Design review of a minibinder against an excisionase family protein

The target was a DNA binding domain-containing protein of the excisionase family from Alphaproteobacteria, possibly one domain of it.

Target sequence: MTATEADVAPNEVQGLKDRLPTAAEIDSAAHAATAIAVAMELDGGLKISGENGDAVHIAPAVGELIIELLGHVSAGNMVTLVPVSAMLTTQQAADIMNVSRPHLTKLLKQGEIQFEEVGKHRRVPLRALMEYREDKARRQEEAMQKLSRLGQEYDRA

Starting binder: SREYVYRVYLKLAEYFTDSEVDDIFYYLAYNGVGEALKQALPESAGPEVDAEVEWVGGEPRLRLTITANASAAAVEAVLARFERDYDFERLQ

This is the structural model for those sequences.
């Protein structure tokens, strides 16, 4: 049994998460996996060219994930990606926010950031933390710009 | 490590809403003073900050706690960079 039995199905494009790869896609993935594996072995990483000719370096761990994905496609497998949302400790969340842990804990108690309780531990979804961080950064930037404008005006007087 | 506690006032506080004052004080503490301490002091000093905004009689102030293995003079040299818009009063 080859991985191509689903290839007799209609030529409907739905991405590899919902169908088996075509023979062309299997072949493309196999060639890409080999080329990338060789590049990573020689250079210790993966480098790609942007439209402007700039080199974009792909971190080794990300490159290994890409090779693993291509390996599955080249074997004729359907690939479904299921991202795992990170759940952070209060210390990890405070580090990302660049605030003290007591301050982060206060934000959680005040309901400013969504969190879950697992036993007696609080866990902060990374997505909720990033949404709060983006909103706070925007508000702070506006307030700091106003302060800078007023301070320069009063300092000149 | 040593602990220094400052009370901080925003010179132009009357021109801001309560929410804007909170945003300004927390930005000063973590993105201003905290980052400036990390850049100015050796890594071994391990500077950390904690911030608590206080409202006394409707007037805002920041309680800024600085923990570092550094002298008060070294800390206050960093705080001096922010004295255009802020007043720092050492409590501890």
């Amino acid at each position: 049994m080859t991985a191509t039995e689903a290839d007799v199905a209609p030529n409907e494009v739905q991405g590899l998460k919902d169908r088996l790869p075509t023979a062309a896609e299997i072949d493309s993935a196999a060639h890409a996996a080999t080329a990338i594996a060789v590049a990573m072995e020689l250079d210790g990483g993966l480098k790609i060219s942007g439209e402007n000719g700039d080199a974009v370096h792909i971190a080794p761990a990300v490159g290994e994930l890409i090779i693993e994905l291509l390996g599955h496609v080249s074997a004729g497998n359907m690939v479904t990606l299921v991202p795992v949302s990170a759940m952070l400790t209060t210390q990890q969340a405070a580090d990302i926010m660049n605030v003290s842990r007591p301050h982060l804990t206060k934000l959680l108690k005040q309901g400013e950031i969504q969190f879950e309780e697992v036993g007696k531990h609080r866990r902060v979804p990374l997505r909720a933390l990033m949404e709060y961080r983006e909103d706070k950064a925007r508000r702070q930037e506006e307030a700091m710009q106003k302060l800078s404008r007023l301070g320069q005006e009063y300092d000149r007087a | 490590s040593r602990e220094y506690v400052y009370r901080v006032y925003l010179k132009l506080a009357e021109y801001f809403t309560d929410s804007e004052v909170d945003d300004i004080f927390y930005y000063l503490a973590y993105n201003g003073v905290g980052e400036a301490l990390k850049q100015a002091l050796p890594e071994s000093a391990g500077p950390e900050v904690d911030a608590e905004v206080e409202w006394v009689g409707g007037e805002p102030r920041l309680r800024l706690t600085i923990t570092a293995n550094a002298s008060a003079a070294a800390v206050e040299a960093v705080l001096a960079r922010f004295e255009r818009d802020y007043d720092f009063e050492r409590l501890q």

All structures and outcomes described here were computed, and no affinity was measured.

The first mutant was F16Q. In the starting binder, loop residue F16 lay against target K146, L147 and L150. Predicted binding was sharply reduced, and the starting design was kept. No reliable pose emerged, probably because a polar amide was a poor partner for the target's leucines and the hydrocarbon stem of its lysine.

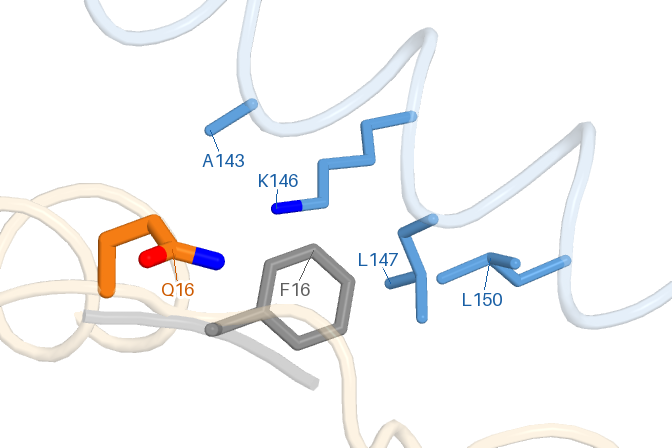
F16Q is overlaid on the earlier pose beside target K146, L147 and L150, with the old side chain gray, the new one orange and target residues blue. Here and below, any dashes link polar atoms that lie close in one sampled model; some don't hold up in repeat predictions, and the text doesn't count them.

Y30E/E35Q altered the binder's first helix. Y30 had rested on target N98, V99, S100 and H103 and hydrogen bonded to S100, while E35 had hydrogen bonded to target N98. The mutant ranked far lower than the starting design. Neither new residue held a steady contact, and binder Y26 and D50 also lost their partners. Removing the ring may have loosened this whole region, although E35Q could have contributed.

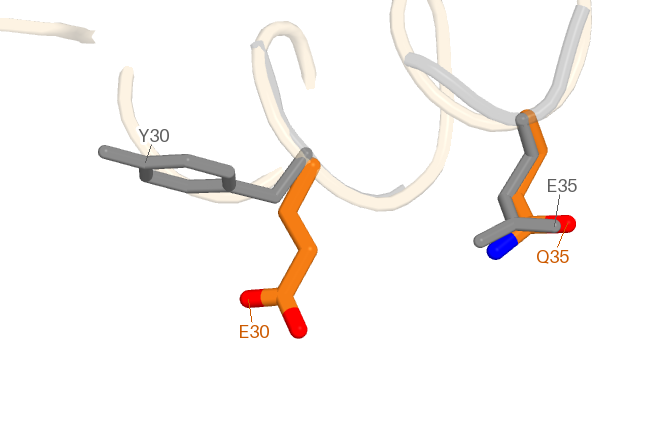
Y30E/E35Q is shown with the old binder superimposed on the new pose, with no target residue near enough to draw.

L12F/Y30L paired a change at Y30 with one at binder loop residue L12, which had touched target L150 and Y154. The pair was computed to be very unfavorable and gave no dependable pose. Both new side chains were hydrophobic, so shape may have mattered at one or both sites.

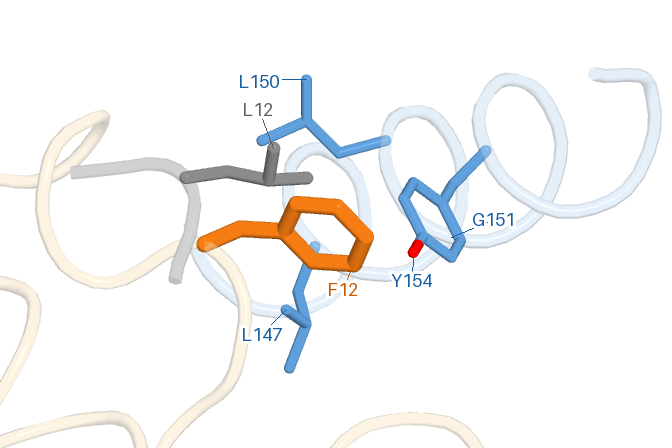
L12F is shown with target L147, L150, G151 and Y154.

F16W/V49I enlarged the binder ring beside target K146, L147 and L150, along with a valine in the binder's second strand that had only grazed target S100. This mutant was predicted to bind much worse and could not be placed with confidence. Tryptophan may have been too bulky, though its effect was not separated from that of V49I.

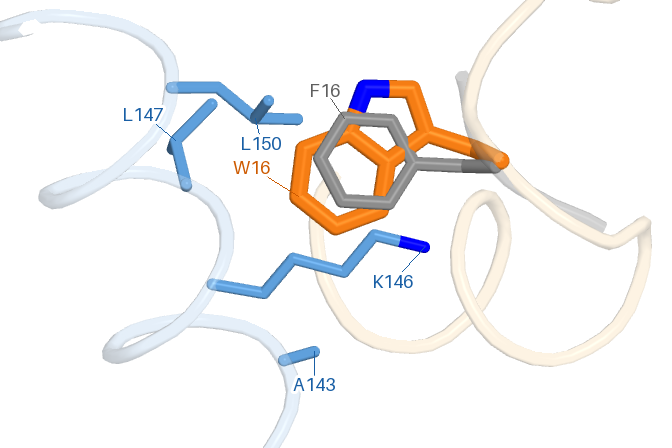
F16W is shown with target A143, K146, L147 and L150.

L12Q/V49I combined the same strand substitution with glutamine in place of the leucine on target L150 and Y154. It ranked lower than the starting design. Q12 only brushed those residues, I49 remained marginal at target S100, and binder R84 lost contact with target D155. Weaker hydrophobic packing at position 12 was the likely cost. That a pose survived with I49 also suggested tryptophan had been the larger problem in the previous mutant.

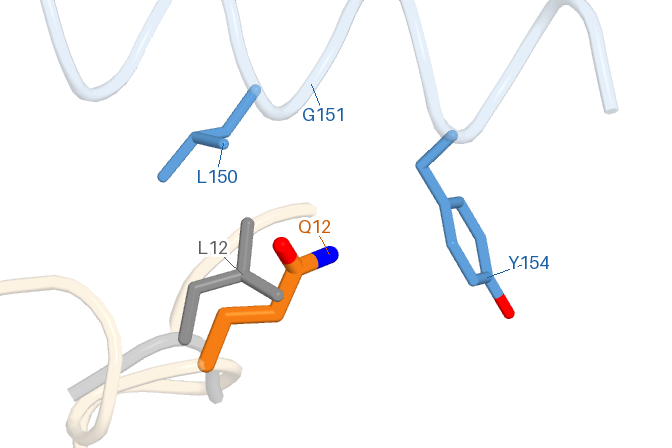
L12Q is shown with target L150, G151 and Y154.

L12N/S19V again replaced that leucine, and changed a serine in the binder's first helix that had no consistent target contact. Predicted binding was reduced. N12 scarcely reached target L150 and Y154, and V19 only skimmed target R139. As with glutamine, an amide seemed unable to stand in for leucine on this nonpolar surface.

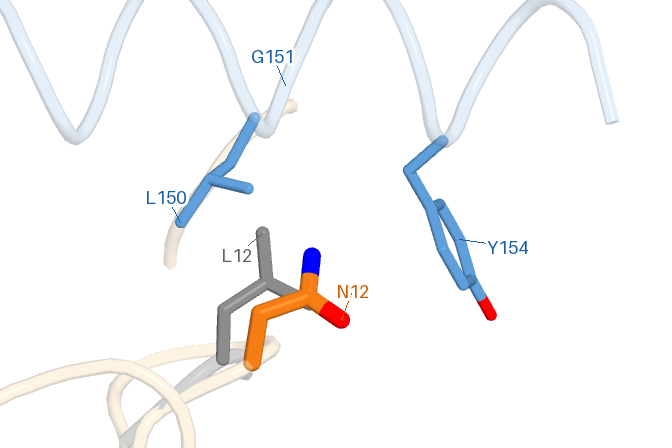
L12N is shown with target L150, G151 and Y154.

Y30F removed only the hydroxyl from the binder ring that lay across target N98, V99, S100 and H103, where tyrosine had hydrogen bonded to S100. It was predicted to bind better and became the best design so far. F30 kept that packing and exchanged the S100 bond for a backbone hydrogen bond with target N98. Binder R84 left target D155 and bonded to the backbone of target G151. The ring appeared to be the useful part, and it may have settled more easily without a hydroxyl to accommodate.

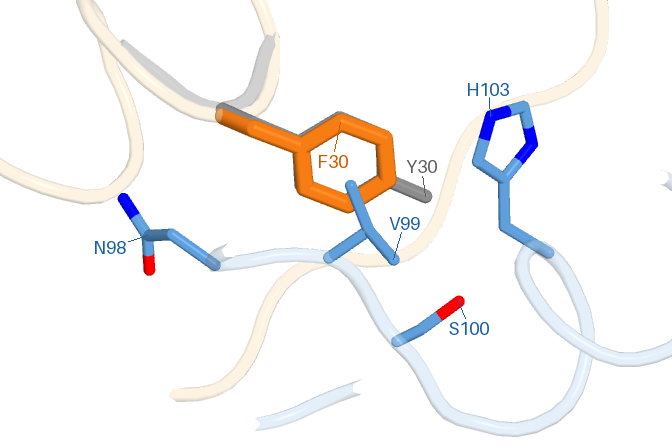
Y30F is shown with target N98, V99, S100 and H103.

On the Y30F background came I24V/D50E. I24, in the binder's first helix, had nestled against target A143, M144 and L147, and D50, in its second strand, had touched and hydrogen bonded to target S100. The mutant ranked far lower and was dropped. V24 no longer reached target L147, although binder Y86 now touched it. E50 kept the hydrogen bond but leaned on target P102, and binder F30 lost target N98. A shorter hydrophobe and a longer acid could each have disturbed the fit.

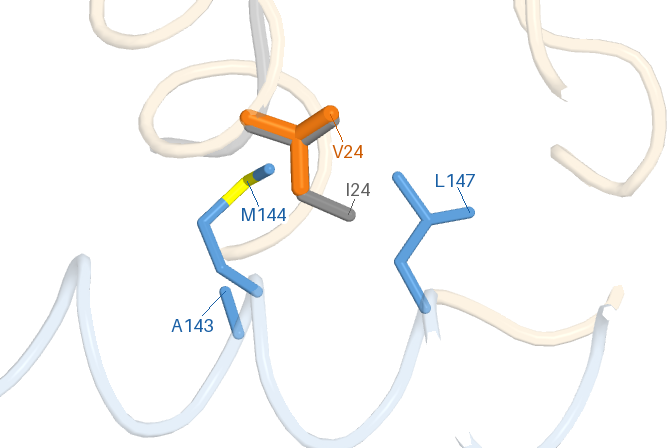
I24V is shown with target A143, M144 and L147.

Y15I/E20D changed both binder residues that made polar contacts with target K146. Y15, in a loop, had formed a backbone hydrogen bond with it and lain on target L150, while E20, in the first helix, had formed a salt bridge. Predicted binding was greatly reduced, with no trustworthy pose. Aspartate may have been too short for the bridge, or isoleucine a poor replacement for a flat ring.

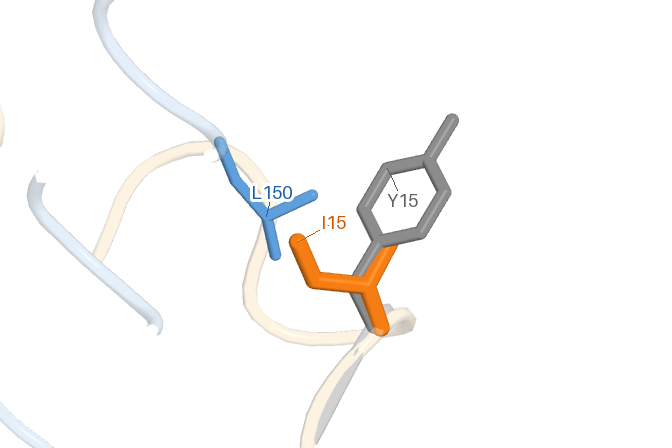
Y15I is overlaid on the earlier pose beside target L150.

F16R/D50G replaced the binder ring on target K146, L147 and L150 and the aspartate bonded to target S100. The combination was computed to be highly unfavorable, and its placement was uncertain. Arginine would have brought positive charge next to a lysine and leucines, while glycine offered no side chain for the hydrogen bond. Either could have explained the result.

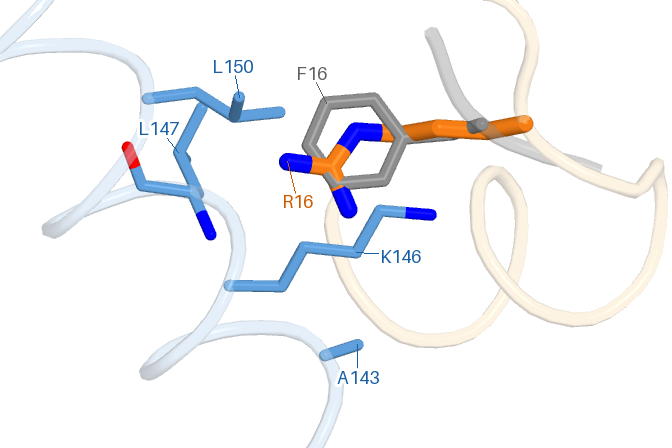
F16R is overlaid on the earlier pose beside target A143, K146, L147 and L150.

Y15H/F16L changed neighboring residues in the binder loop. Y15 had contacted target K146 and L150, and F16 had covered those as well as target L147. The mutant ranked higher than Y30F alone and became the best design so far, with both substitutions carried forward. H15 lay against target L150 and Y154 and hydrogen bonded to Y154. L16 kept target K146 and L150, and binder E20 added packing against that lysine. Binder F30 lost target N98, and binder R84 lost its bond to target G151. Smaller side chains that preserved a ring at 15 and a hydrophobe at 16 may have seated the loop better, but neither substitution could be credited alone.

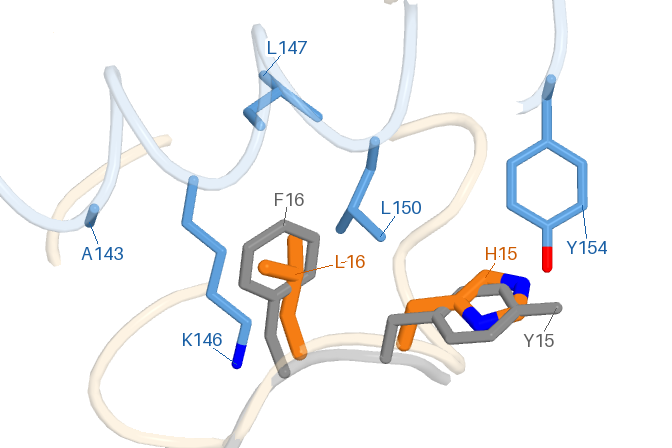
Y15H and F16L are shown with target A143, K146, L147, L150 and Y154.

D50L, made on Y15H/F16L/Y30F, replaced the aspartate bonded to target S100 with a nonpolar residue of similar size. It was predicted to bind far worse. L50 sat against target P102 instead, and binder F30 also lost target S100. New contacts from binder L12 to target L147 and a salt bridge from binder D22 to target K136 did not compensate. Together with the earlier glutamate, this suggested that the site needed both a hydrogen bond and aspartate's short reach.

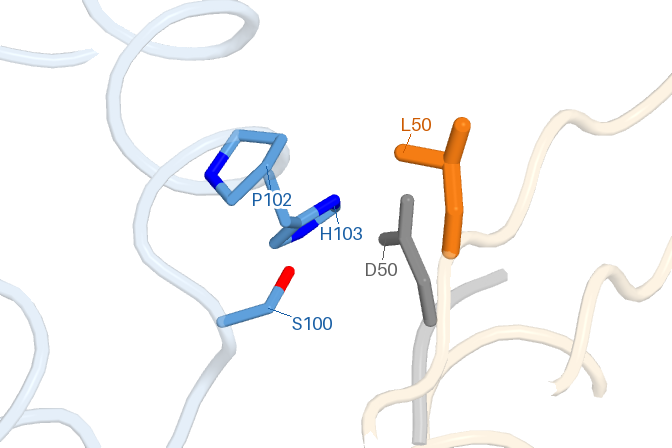
D50L is shown with target S100, P102 and H103.

Y27D replaced a tyrosine in the binder's first helix that had rested on target Q140 and M144. Predicted binding was severely reduced, and no convincing pose remained. A small charged side chain probably could not cover the methionine as the ring had.

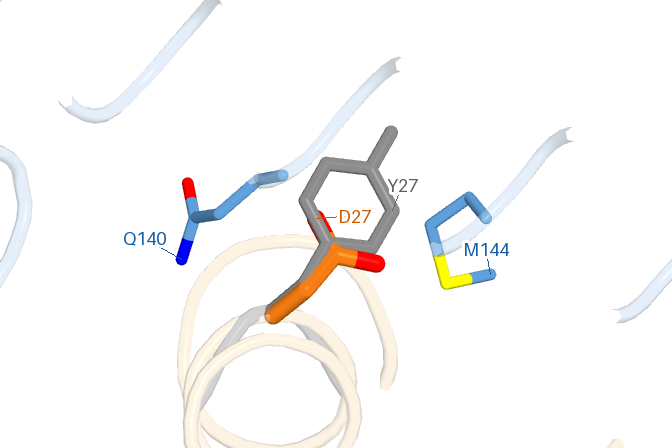
Y27D is overlaid on the earlier pose beside target Q140 and M144.

L12I/D50P changed the binder leucine on target L150 and Y154 and the aspartate at target S100. It ranked far below the best design so far and yielded no reliable pose. Proline removed the hydrogen-bonding side chain and may have distorted the strand, so the mutant said little about isoleucine at 12.

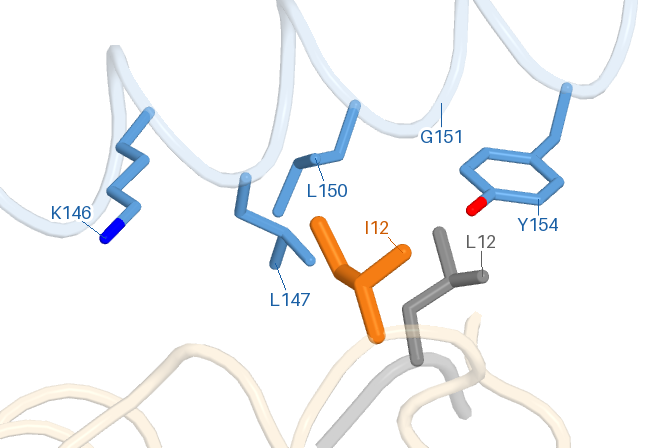
L12I is overlaid on the earlier pose beside target K146, L147, L150, G151 and Y154.

D23Y changed a residue in the binder's first helix that had formed a salt bridge with target R139, plus packing and a backbone hydrogen bond with target Q140. The substitution was computed to be strongly unfavorable. Y23 lay against target K136, R139 and Q140 but made neither polar interaction. Charge pairing seemed to be worth more here than broader packing.

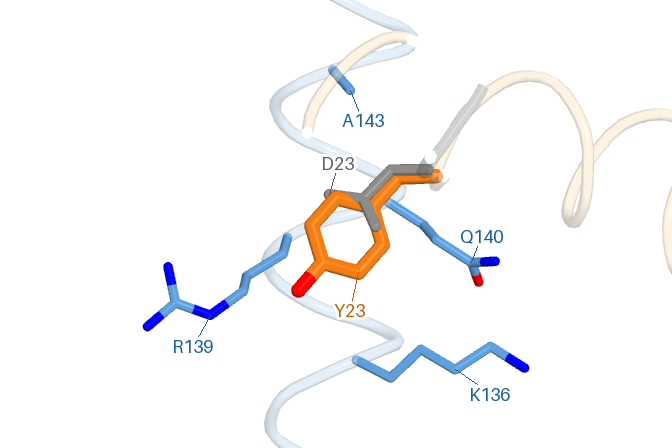
D23Y is shown with target K136, R139, Q140 and A143.

E20Q/F30V altered the binder glutamate that had touched target A143 and paired with target K146, and the ring on target V99, S100 and H103. The mutant was predicted to bind much worse, without a credible pose. Losing the charge, the flat ring or both could have been responsible.

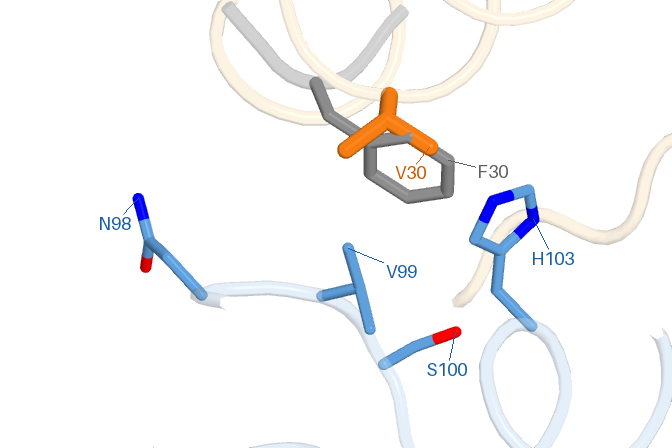
F30V is shown with target N98, V99, S100 and H103.

Y86F removed the hydroxyl from a residue in the binder's fourth strand that had only brushed target M144 and L147. Predicted binding was essentially unchanged, and the substitution was not kept. F86 made no lasting contact, consistent with a peripheral position.

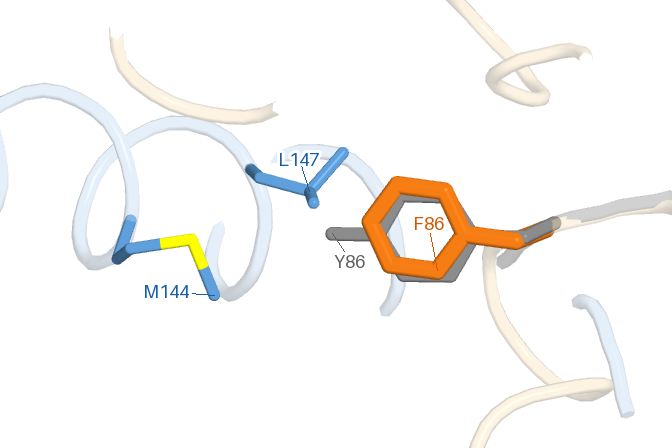
Y86F is shown with target M144 and L147.

Y26S/Y86I changed that position again, together with a tyrosine in the binder's first helix that had leaned on target H103. It ranked about level with the best design so far and was not adopted. S26 hydrogen bonded to target Q140, I86 had no steady contact, and binder L10 lost target L147. The new bond may have offset the lost packing, or those contacts may have mattered little.

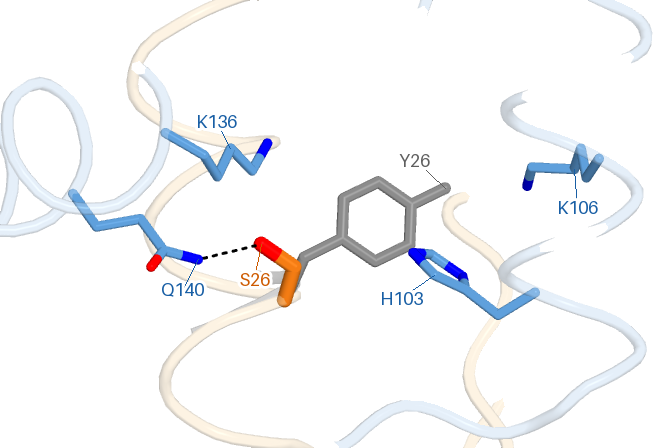
Y26S is shown with target H103, K106, K136 and Q140.

The best design overall was Y15H/F16L/Y30F, which ranked far higher than the starting binder and had a confidently predicted interface.

Final binder: SREYVYRVYLKLAEHLTDSEVDDIFYYLAFNGVGEALKQALPESAGPEVDAEVEWVGGEPRLRLTITANASAAAVEAVLARFERDYDFERLQ

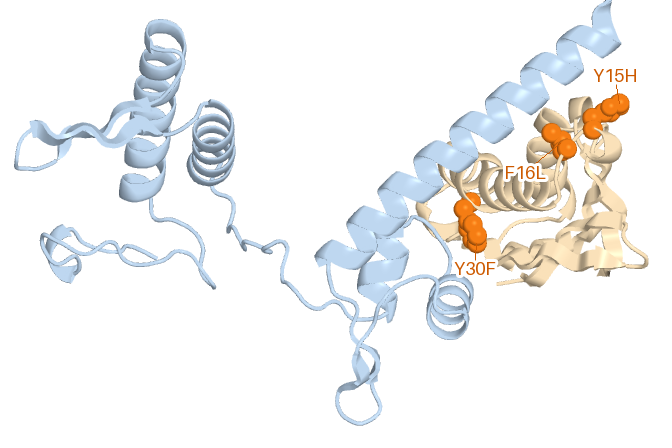
The final complex is shown with the target pale blue, the binder pale orange and the side chains that differ from the start as orange spheres.

The predictions favored a binder that covered the target's helical surface around M144, L147, L150 and Y154 with well-fitted, largely nonpolar side chains. In the binder, that meant leucine at 12, isoleucine at 24, tyrosine at 27, and histidine at 15 together with leucine at 16, with L10 and D85 also touching target L147. Acidic binder residues supplied salt bridges, D23 to target R139 and E20 to target K146. Around the target's N98 to S100 loop, the preferred binder residues were phenylalanine at 30 and aspartate at 50, with E35 bonded to target N98. Binder positions 26 and 86 appeared more tolerant.

The clearest substitutions to avoid, each computed to be unfavorable alone, were F16Q, D23Y, Y27D and D50L. Combined mutants argued less directly against amides at 12, tryptophan or arginine at 16, a shorter side chain at 24, nonaromatic residues at 30, and shortening or neutralizing the acid at 20.